Target, thioredoxin-dependent peroxiredoxin (possibly one domain of it): MKMIEQGEKAPDFSAKDQHGNTVSLSDFKGKNIVLYFYPKDNTPGCTKEACNLRDNHAELINKGFVVLGVSPDTEESHQKFAEKFSLPFSLLADPELKIIKAYGAWGEKKMFGKKYEGLLRSTFIINKEGKIEDVIKKVKTDDHANQIFKLYN
Starting binder, a nanobody: QVQLAESGGGLVQAGGSLRLSCAASGRGEKILQEGWFRQAPGKERDFVAGITVSDLVTYYADSVKGRFTITRDNYKNTLYLQMDSLKPEDTAVYYCKGLLRDLRTGKESYVWGQGTLVTVSS

The predicted pose of the binder on its target:
């Protein structure tokens, strides 16, 4: 499957966040969205990415962005992760890989020469019209907010 | 430079359990992936299990699925292999392997530990 590209209509989604609320793409009409995909809660890389976005959240909001995270983890896992690290944004539970596959954030990876499929860490910027404005495929987990900010320079 | 040191090998009866450890030490590189390999007498070194350090994603050889569990304690910088329901065919020298990235140059390389012997008696 291929990752959704710049200029395409953002695939629809509807999923529960860590608070049990249903969060849908249509909830954010007229707003810019940072939709980021990460492999697994409470792991070093995913924690760095989430904490980096948390630490820059006020500036992201000031620039007009809503931040949403997506992983295959459950609502319960997201609740613990968000509580532990005081994450101020919604984490969408996608254990059936519906959102992840719709965005093409699932693909081939390697471990010591062995091929397997897994989540491709990525970030999609969805504009106010619901179209993909940008795609970040090479995420810098400890500097991710700056990758997003540079897109406005 | 990062070095790997295995421990926890020994003699165990079939059906028993062992837990192997692989402690990482040193500086200058970031560990991206770690894994366990094993070499039985007269055989090539075979993949057993692997884990990504950043995301803790695991992958297992078919021969050990459901019996072996790979985990990593990132605070202790230590990789583990819990081996349950051991069989005589699991007898081997077990090695840990790391995929490293040099912090200065960004170049990737591999490092091996020295190995720990596991003997499973029938």
């Amino acid at each position: 499957m291929k990752m959704i590209e710049q200029g395409e209509k953002a695939p629809d989604f509807s999923a529960k966040d860590q608070h049990g609320n249903t969060v849908s793409l249509s909830d954010f009409k007229g707003k810019n969205i940072v939709l980021y995909f990460y492999p697994k809660d409470n792991t070093p890389g995913c924690t760095k990415e989430a904490c980096n976005l948390r630490d820059n959240h006020a500036e992201l909001i000031n620039k007009g962005f809503v931040v949403l995270g997506v992983s295959p983890d459950t609502e319960e896992s997201h609740q613990k992760f968000a509580e532990k690290f005081s994450l101020p944004f919604s984490l969408l539970a996608d254990p059936e890989l519906k959102i992840i596959k719709a965005y093409g954030a699932w693909g081939e990876k390697k471990m010591f020469g062995k091929k397997y499929e897994g989540l491709l860490r990525s970030t999609f910027i969805i504009n106010k019209e619901g179209k993909i404005e940008d795609v970040i495929k090479k995420v810098k987990t400890d500097d991710h907010a700056n990758q997003i900010f540079k897109l406005y320079n | 430079q990062v070095q790997l040191a295995e421990s926890g090998g020994g003699l165990v009866q079939a059906g028993g359990s062992l837990r192997l450890s692989c402690a990482a030490s040193g500086r200058g590189e970031k560990i991206l992936q770690e894994g366990w390999f094993r070499q039985a007498p007269g055989k090539e070194r075979d993949f057993v299990a692997g884990i990504t350090v950043s995301d803790l994603v695991t992958y297992y050889a078919d021969s050990v699925k459901g019996r072996f569990t790979i985990t990593r304690d990132n605070y202790k910088n230590t990789l583990y292999l819990q081996m349950d329901s051991l069989k005589p065919e699991d007898t081997a020298v077990y090695y840990c392997k790391g995929l490293l990235r040099d912090l200065r140059t960004g170049k990737e390389s591999y490092v091996w530990g020295q190995g720990t012997l596991v003997t499973v008696s029938s």

Peroxiredoxins use a reactive cysteine to reduce peroxides. Residues in both chains are numbered sequentially along the sequences shown, not by an antibody scheme. All structures and outcomes below are computed, from predicted complexes scored at the binding interface; none was measured.

The site on the target combines greasy and positively charged surface. Pro39 and Thr43 lie in loops, and Pro44 and Gly45 begin a helix. Strands supply Lys109, Lys110, Met111, Lys114 and Tyr116, while Phe112 and Arg121 sit in loops.

In the starting design, the binder's CDR2 did most of the work. Ser54 hydrogen-bonded to the target's Gly45, Asp55 formed a salt bridge with Arg121, Leu56 packed against Thr43 and Pro44, Val57 met Tyr116, and Tyr59 covered Met111, Lys114 and Tyr116. In CDR1, Gln33 hydrogen-bonded to the backbone of Lys110 and lay over Met111 and Phe112. Lys97 and Tyr110 of CDR3 also touched Phe112. This design was the first current lead.

## S54D and Y59V

The S54D, Y59V variant was predicted to bind the target better, and it became the current lead. Both edits lay in CDR2. Ser54 had used its backbone and its side chain to hydrogen-bond to the target's Gly45. Asp54 kept the backbone pairing, added a backbone hydrogen bond to Thr43, and packed against Gly45. Val59 kept Met111 and Tyr116 but gave up the contact Tyr59 had made with Lys114. The added negative charge may have suited this positively charged site, though the two edits were not separated.

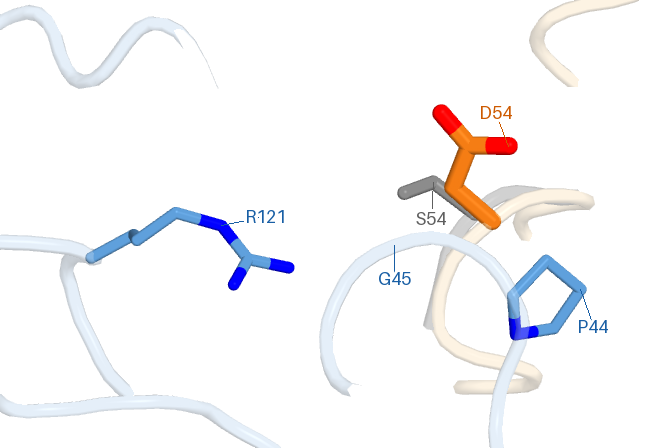
Close-up of S54D, with the old side chain gray, the new one orange, and the target's Pro44, Gly45 and Arg121 blue. Here and below, any dashes link polar atoms that lie close in one sampled model; the description keeps to bonds found in a majority of the models.

## I51R and V57L

The consequences of I51R and V57L, both in CDR2, were these: predicted binding worsened, and the current lead stayed in place. Ile51 had only grazed the target's Met111, and Arg51 did no more. Val57 had packed against Tyr116; Leu57 made only slight contact with Pro39, Lys109 and Met111 instead. Elsewhere, the binder's Phe47 gained Met111 and Leu56 gained Pro44, without rescuing the result. A positive arginine facing a lysine-rich surface may have been unfavorable, but the loss cannot be assigned to either edit.

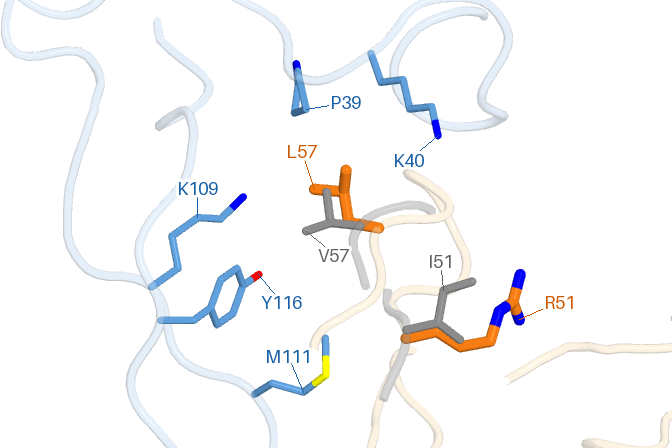
Close-up of V57L and I51R, with the target's Pro39, Lys40, Lys109, Met111 and Tyr116.

## G50E and I51L

The modeled complex suggested that G50E with I51L, versus the current lead, greatly loosened binding to the target; the lead was kept. These neighbors sit at the start of CDR2, where Gly50 and Ile51 had each come only lightly against the target's Met111. For the variant, the prediction gave no placement reliable enough to read contacts from. Glutamate is far larger than glycine and may not have fitted the space at position 50, but the contacts cannot confirm this, nor show what Leu51 contributed.

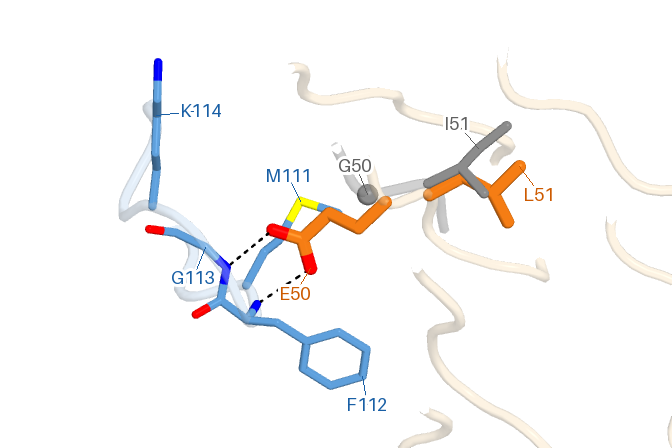
Close-up of G50E and I51L, with the target's Met111, Phe112, Gly113 and Lys114.

## D54G and L56V

In comparison to the current lead, the binder carrying D54G and L56V showed a predicted loss of affinity for the target, so it was not carried forward. Both CDR2 residues border the target's Thr43 to Gly45. Gly54 retained the backbone hydrogen bonds to Thr43 and Gly45 but lost the packing on Gly45. Val56 still packed on Thr43, as Leu56 had. Nearby, the binder's Asp55 exchanged its salt bridge with Arg121 for one with Lys109. Losing the aspartate's charge and some leucine bulk may both have mattered; the pair does not say which weighed more.

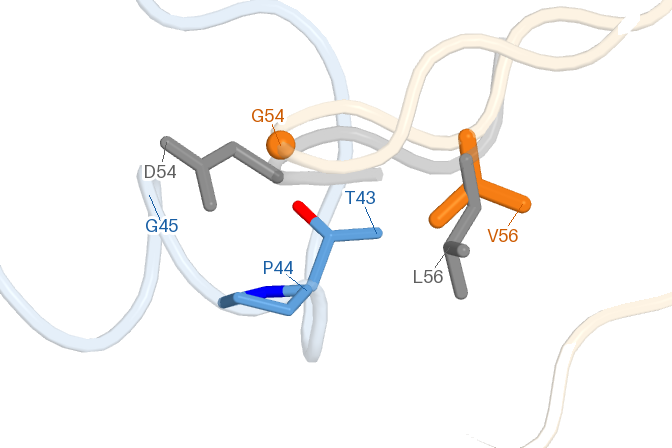
Close-up of D54G and L56V, with the target's Thr43, Pro44 and Gly45.

## Q33E

The Q33E variant's affinity for the target was estimated to be close to that of the current lead, which therefore stayed. In CDR1, Gln33 had used its side chain to hydrogen-bond to the backbone of the target's Lys110 while lying against Met111 and Phe112. Glu33 lost that hydrogen bond but kept both packing contacts. Glutamate is nearly the same size as glutamine, so the preserved packing may have offset the lost bond.

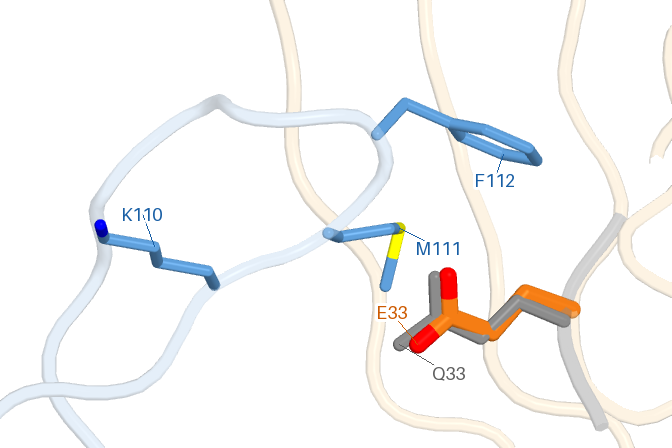
Close-up of Q33E, with the target's Lys110, Met111 and Phe112.

## V59D

The V59D variant was predicted to bring no gain and no loss, and the current lead was retained. At this CDR2 position, Val59 had packed on the target's Met111 and Tyr116. Asp59 kept Met111, exchanged Tyr116 for Lys114, and formed a salt bridge with that lysine. Around it, Gln33 gained a hydrogen bond to the backbone of Phe112, while the binder's Phe47 lost its packing on Lys114. Asp55 also moved its salt bridge from Arg121 to Lys109. The new charge pairing may simply have been balanced by the greasy contact given up.

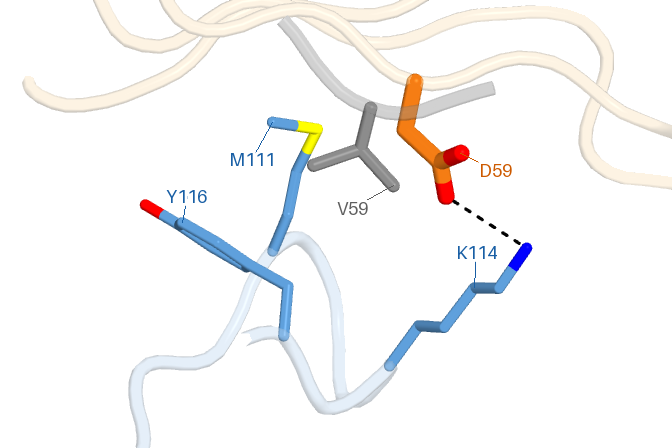
Close-up of V59D, with the target's Met111, Lys114 and Tyr116.

## D55T

The consequence of D55T, a single CDR2 edit, was that predicted binding worsened; the current lead did not change. Asp55 had packed against the target's Pro39 and formed a salt bridge with Arg121. Thr55 still packed on Pro39 but, being uncharged, could not keep the salt bridge. Loss of that charge pairing is the likeliest reason for the decline.

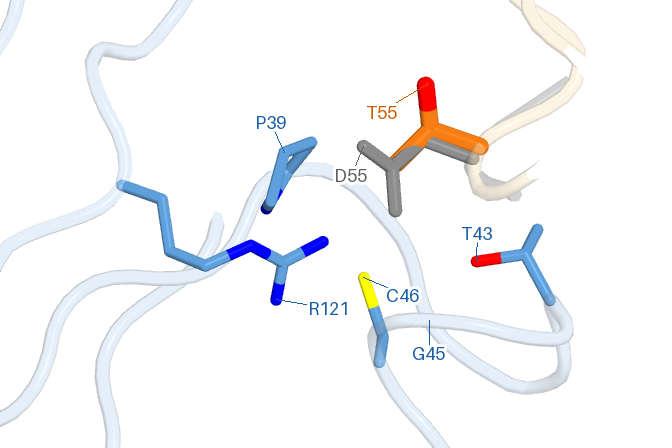
Close-up of D55T, with the target's Pro39, Thr43, Gly45, Cys46 and Arg121.

## D55N

The modeled complex suggested that D55N, versus the current lead, loosened binding to the target, and the lead remained. Asparagine is almost the same size as aspartate but carries no charge, which makes this a sharper test than threonine. Asn55 kept the packing on the target's Pro39 and lost the salt bridge with Arg121. The neighboring Asp54 took up a salt bridge with Arg121 and a side-chain hydrogen bond to the backbone of Gly45, yet the prediction still fell. This suggests that a negative charge at position 55 itself was useful.

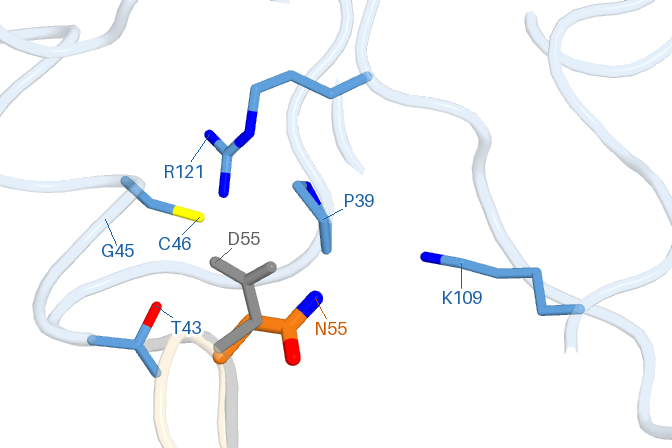
Close-up of D55N, with the target's Pro39, Thr43, Gly45, Cys46, Lys109 and Arg121.

## G35I and L99V

In comparison to the current lead, the binder carrying G35I in CDR1 and L99V in CDR3 showed a large predicted loss of affinity for the target, and it was set aside. Gly35 and Leu99 had both made only marginal contact with the target's Phe112. The variant's predicted placement was too uncertain to yield dependable contacts. Isoleucine brings much more bulk than glycine and may have crowded position 35, but L99V was changed at the same time and could have contributed.

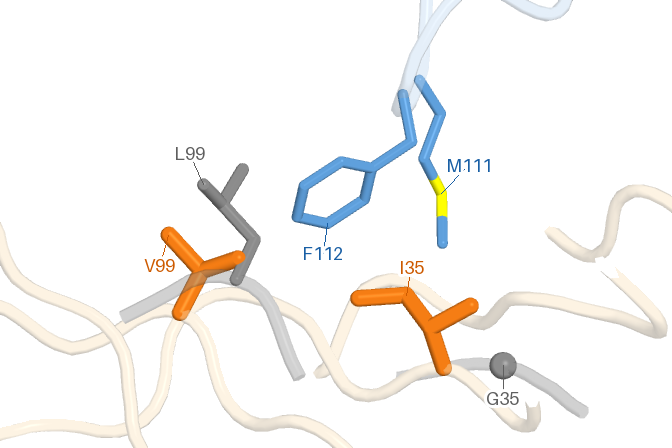
Close-up of G35I and L99V, with the target's Met111 and Phe112.

## V57H

The V57H variant's affinity for the target was estimated to be higher than that of the current lead, and it took over as lead. In CDR2, His57 packed on the target's Tyr116, just as Val57 had. Leu56 regained Pro44, and the binder's Lys30 no longer sat near the like-charged Lys48 of the target. There were costs: Asp55 gave up its salt bridge with Arg121, pairing with Lys109 in the new lead, and Val59 lost Tyr116. Histidine's aromatic ring may suit the tyrosine better than valine does, though the contact list alone does not prove it.

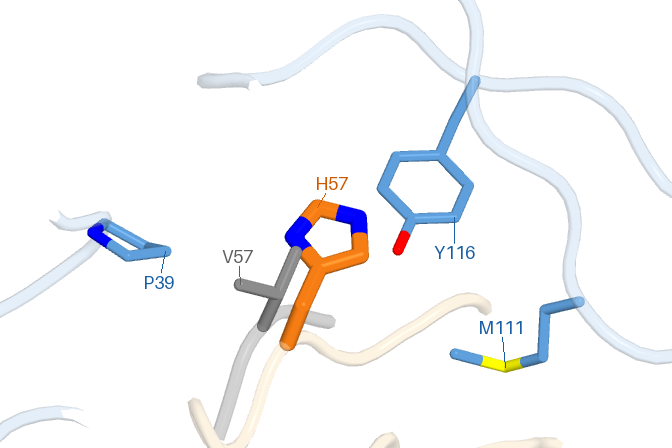
Close-up of V57H, with the target's Pro39, Met111 and Tyr116.

## E34P and L99P

The variant with E34P in CDR1 and L99P in CDR3 was predicted to bind the target far worse, leaving the current lead in place. Glu34 and Leu99 had each just brushed the target's Phe112. Pro34 did the same, while Pro99 held no steady contact. Gln33 lost its packing on Phe112, Asp54 lost its backbone pairing with Gly45, and Leu56 lost Pro44. New contacts from Phe47, Thr52 and Val53 did not compensate. Proline's rigidity may have disturbed the loops, but the two edits cannot be told apart.

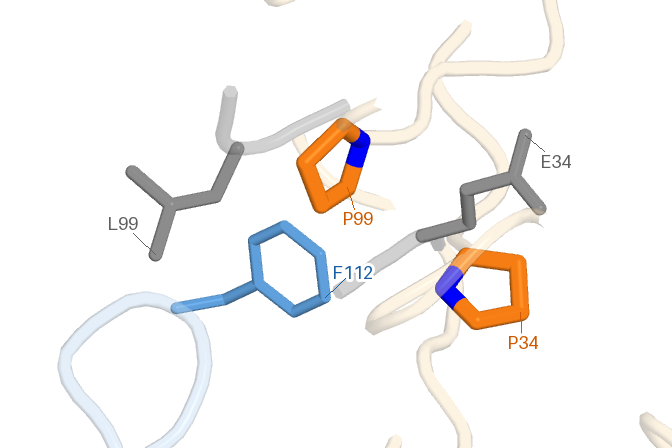
Close-up of E34P and L99P, with the target's Phe112.

## G35N and I51V

For G35N in CDR1 and I51V in CDR2, the reported consequence was a large worsening of predicted binding, and the lead was unchanged. Asn35 packed on the target's Phe112, where Gly35 had only skimmed it. Val51 kept the same faint contact with Met111 that Ile51 had made. The contacts therefore do not explain the drop. Asparagine's extra size at position 35 may have carried a cost that the contacts do not show, but the effect of I51V was not isolated.

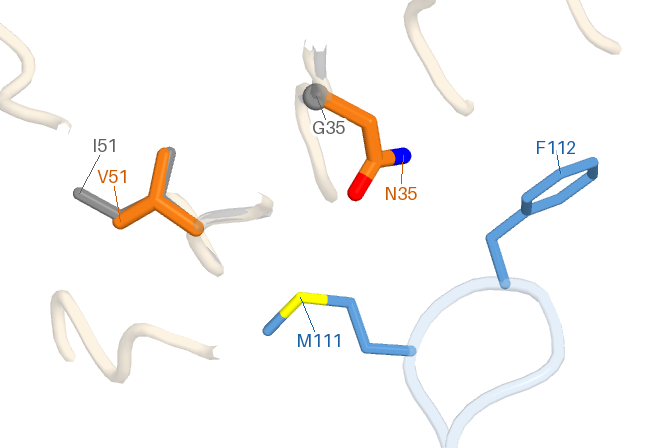
Close-up of G35N and I51V, with the target's Met111 and Phe112.

## D55S

The modeled complex suggested that D55S, versus the current lead, greatly loosened binding to the target, so the lead stood. In this lead, the CDR2 residue Asp55 packed on the target's Pro39 and formed a salt bridge with Lys109. With Ser55, the prediction no longer settled on a trustworthy arrangement, so its contacts cannot be compared. Serine is small and uncharged and cannot replace the salt bridge, which is a plausible cause of the loss.

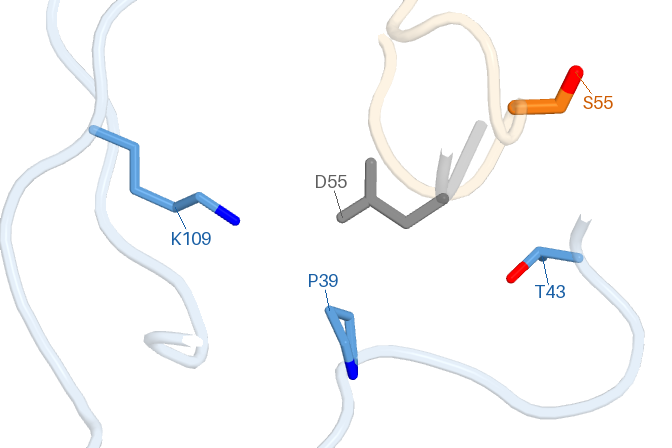
Close-up of D55S, laid onto the earlier design's pose, with the target's Pro39, Thr43 and Lys109.

## V59D, now beside His57

In comparison to the current lead, the binder carrying V59D showed a predicted gain in affinity for the target, and it became the new lead. The same edit had made no difference when position 57 was valine. Here Val59 had packed only on the target's Met111, and Asp59 touched Met111 and Lys114 lightly. Nearby, Thr52 gained Tyr116, Val53 gained Pro44, and Asp55 gained a hydrogen bond to Tyr116. Asp54 lost its backbone pairing with Gly45, and Leu56 lost Pro44. Negative charge near Lys114 may have helped, but the changed surroundings evidently mattered too.

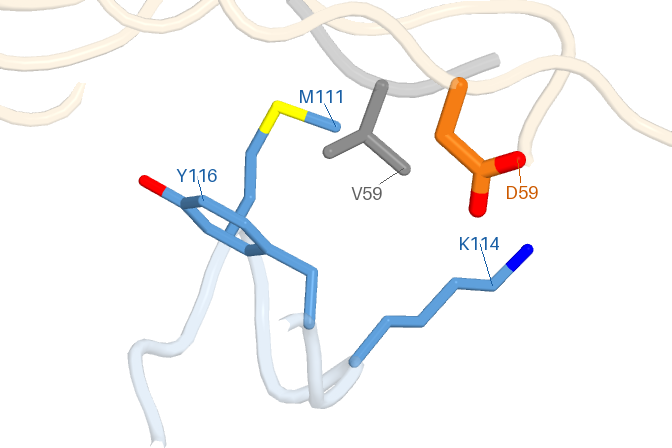
Close-up of V59D, with the target's Met111, Lys114 and Tyr116.

## G50F

The G50F variant's affinity for the target was estimated to be far lower than that of the current lead, which was kept. Gly50, at the start of CDR2, had lightly touched the target's Met111 and Phe112. Phe50 packed on both, and on Lys114 as well. Around it, however, Thr52 lost Tyr116, Val53 lost Pro44, and Asp54 lost its backbone hydrogen bond to Thr43, although Asp54 regained Gly45 and Leu56 regained Pro44. The large ring may have won its own contacts by displacing better-placed neighbors.

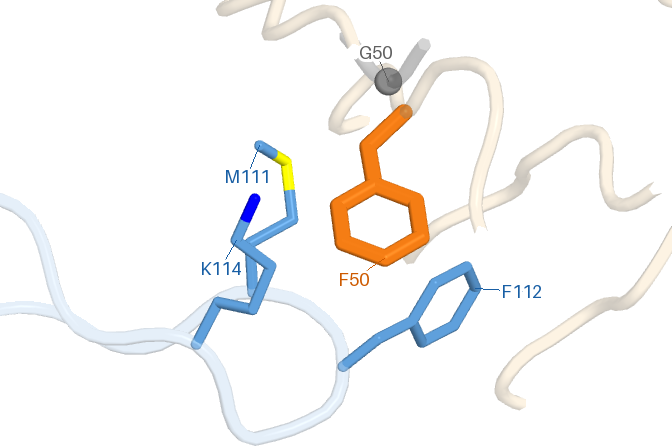
Close-up of G50F, with the target's Met111, Phe112 and Lys114.

## Q33P

The Q33P variant was predicted to bind the target far worse, and the current lead held. In CDR1, Gln33 had hydrogen-bonded through its side chain to the backbone of the target's Lys110 and Phe112, and had packed on Met111 and Phe112. Pro33 kept no steady contact, and the whole binder shifted. Leu32 found Thr43 and Pro44, but Asp54 lost its salt bridge with Arg121 and its backbone hydrogen bond to Thr43. Proline's side chain cannot form the hydrogen bonds glutamine made, which may have helped release the original pose.

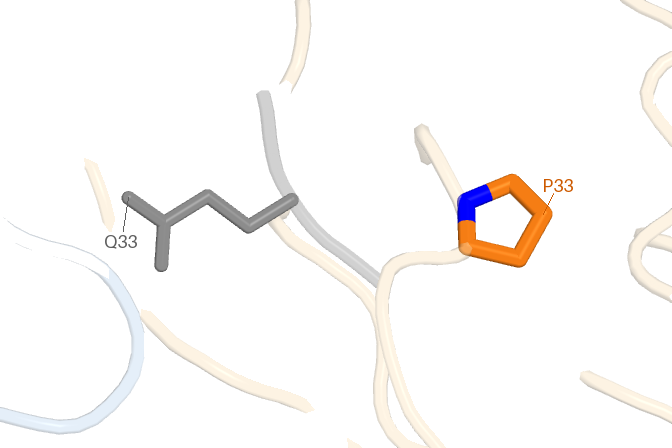
Close-up of Q33P, with the old binder laid onto the new pose and no target residue near enough to be drawn.

## The final design

The best design overall carried S54D, V57H and Y59D, the last reached by way of valine. Its predicted binding was far better than the starting design's, with a confidently modeled interface.

Final binder: QVQLAESGGGLVQAGGSLRLSCAASGRGEKILQEGWFRQAPGKERDFVAGITVDDLHTDYADSVKGRFTITRDNYKNTLYLQMDSLKPEDTAVYYCKGLLRDLRTGKESYVWGQGTLVTVSS

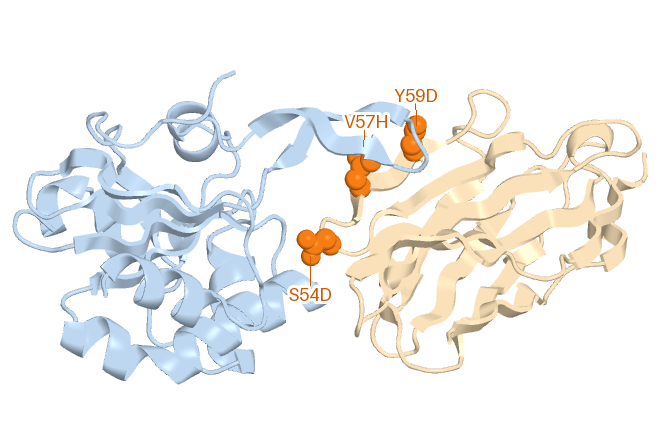
The whole final complex, with the target pale blue, the binder pale orange, and the side chains that differ from the start shown as orange spheres.

## What this target wants from a binder

The predictions favor a negatively charged CDR2 facing the target's lysines and arginine. Position 55 is the clearest case: threonine, asparagine and serine all did worse than aspartate, which in the final model pairs with Lys109 and hydrogen-bonds to Tyr116. Aspartate at 54 is also favored, pairing with Arg121 and using its backbone to reach Thr43, although its edits always came with a partner. Aspartate at 59 helped only once histidine was at 57.

Greasy and aromatic contacts complete the surface. Histidine at 57 is favored against Tyr116 and Met111, with Leu56 over Lys40 and Thr43, and Val53 against Pro44. Position 33 wants a polar side chain long enough to cover Met111 and Phe112; glutamine and glutamate scored alike, whereas proline failed badly. Lys97 and Tyr110 add contacts with Phe112 but were never varied.

The predictions advise against filling glycine positions. Phenylalanine at 50 alone was strongly unfavorable, and glutamate there, or isoleucine or asparagine at 35, fared as badly in paired edits. More contact at one residue did not ensure better predicted binding if its neighbors lost theirs.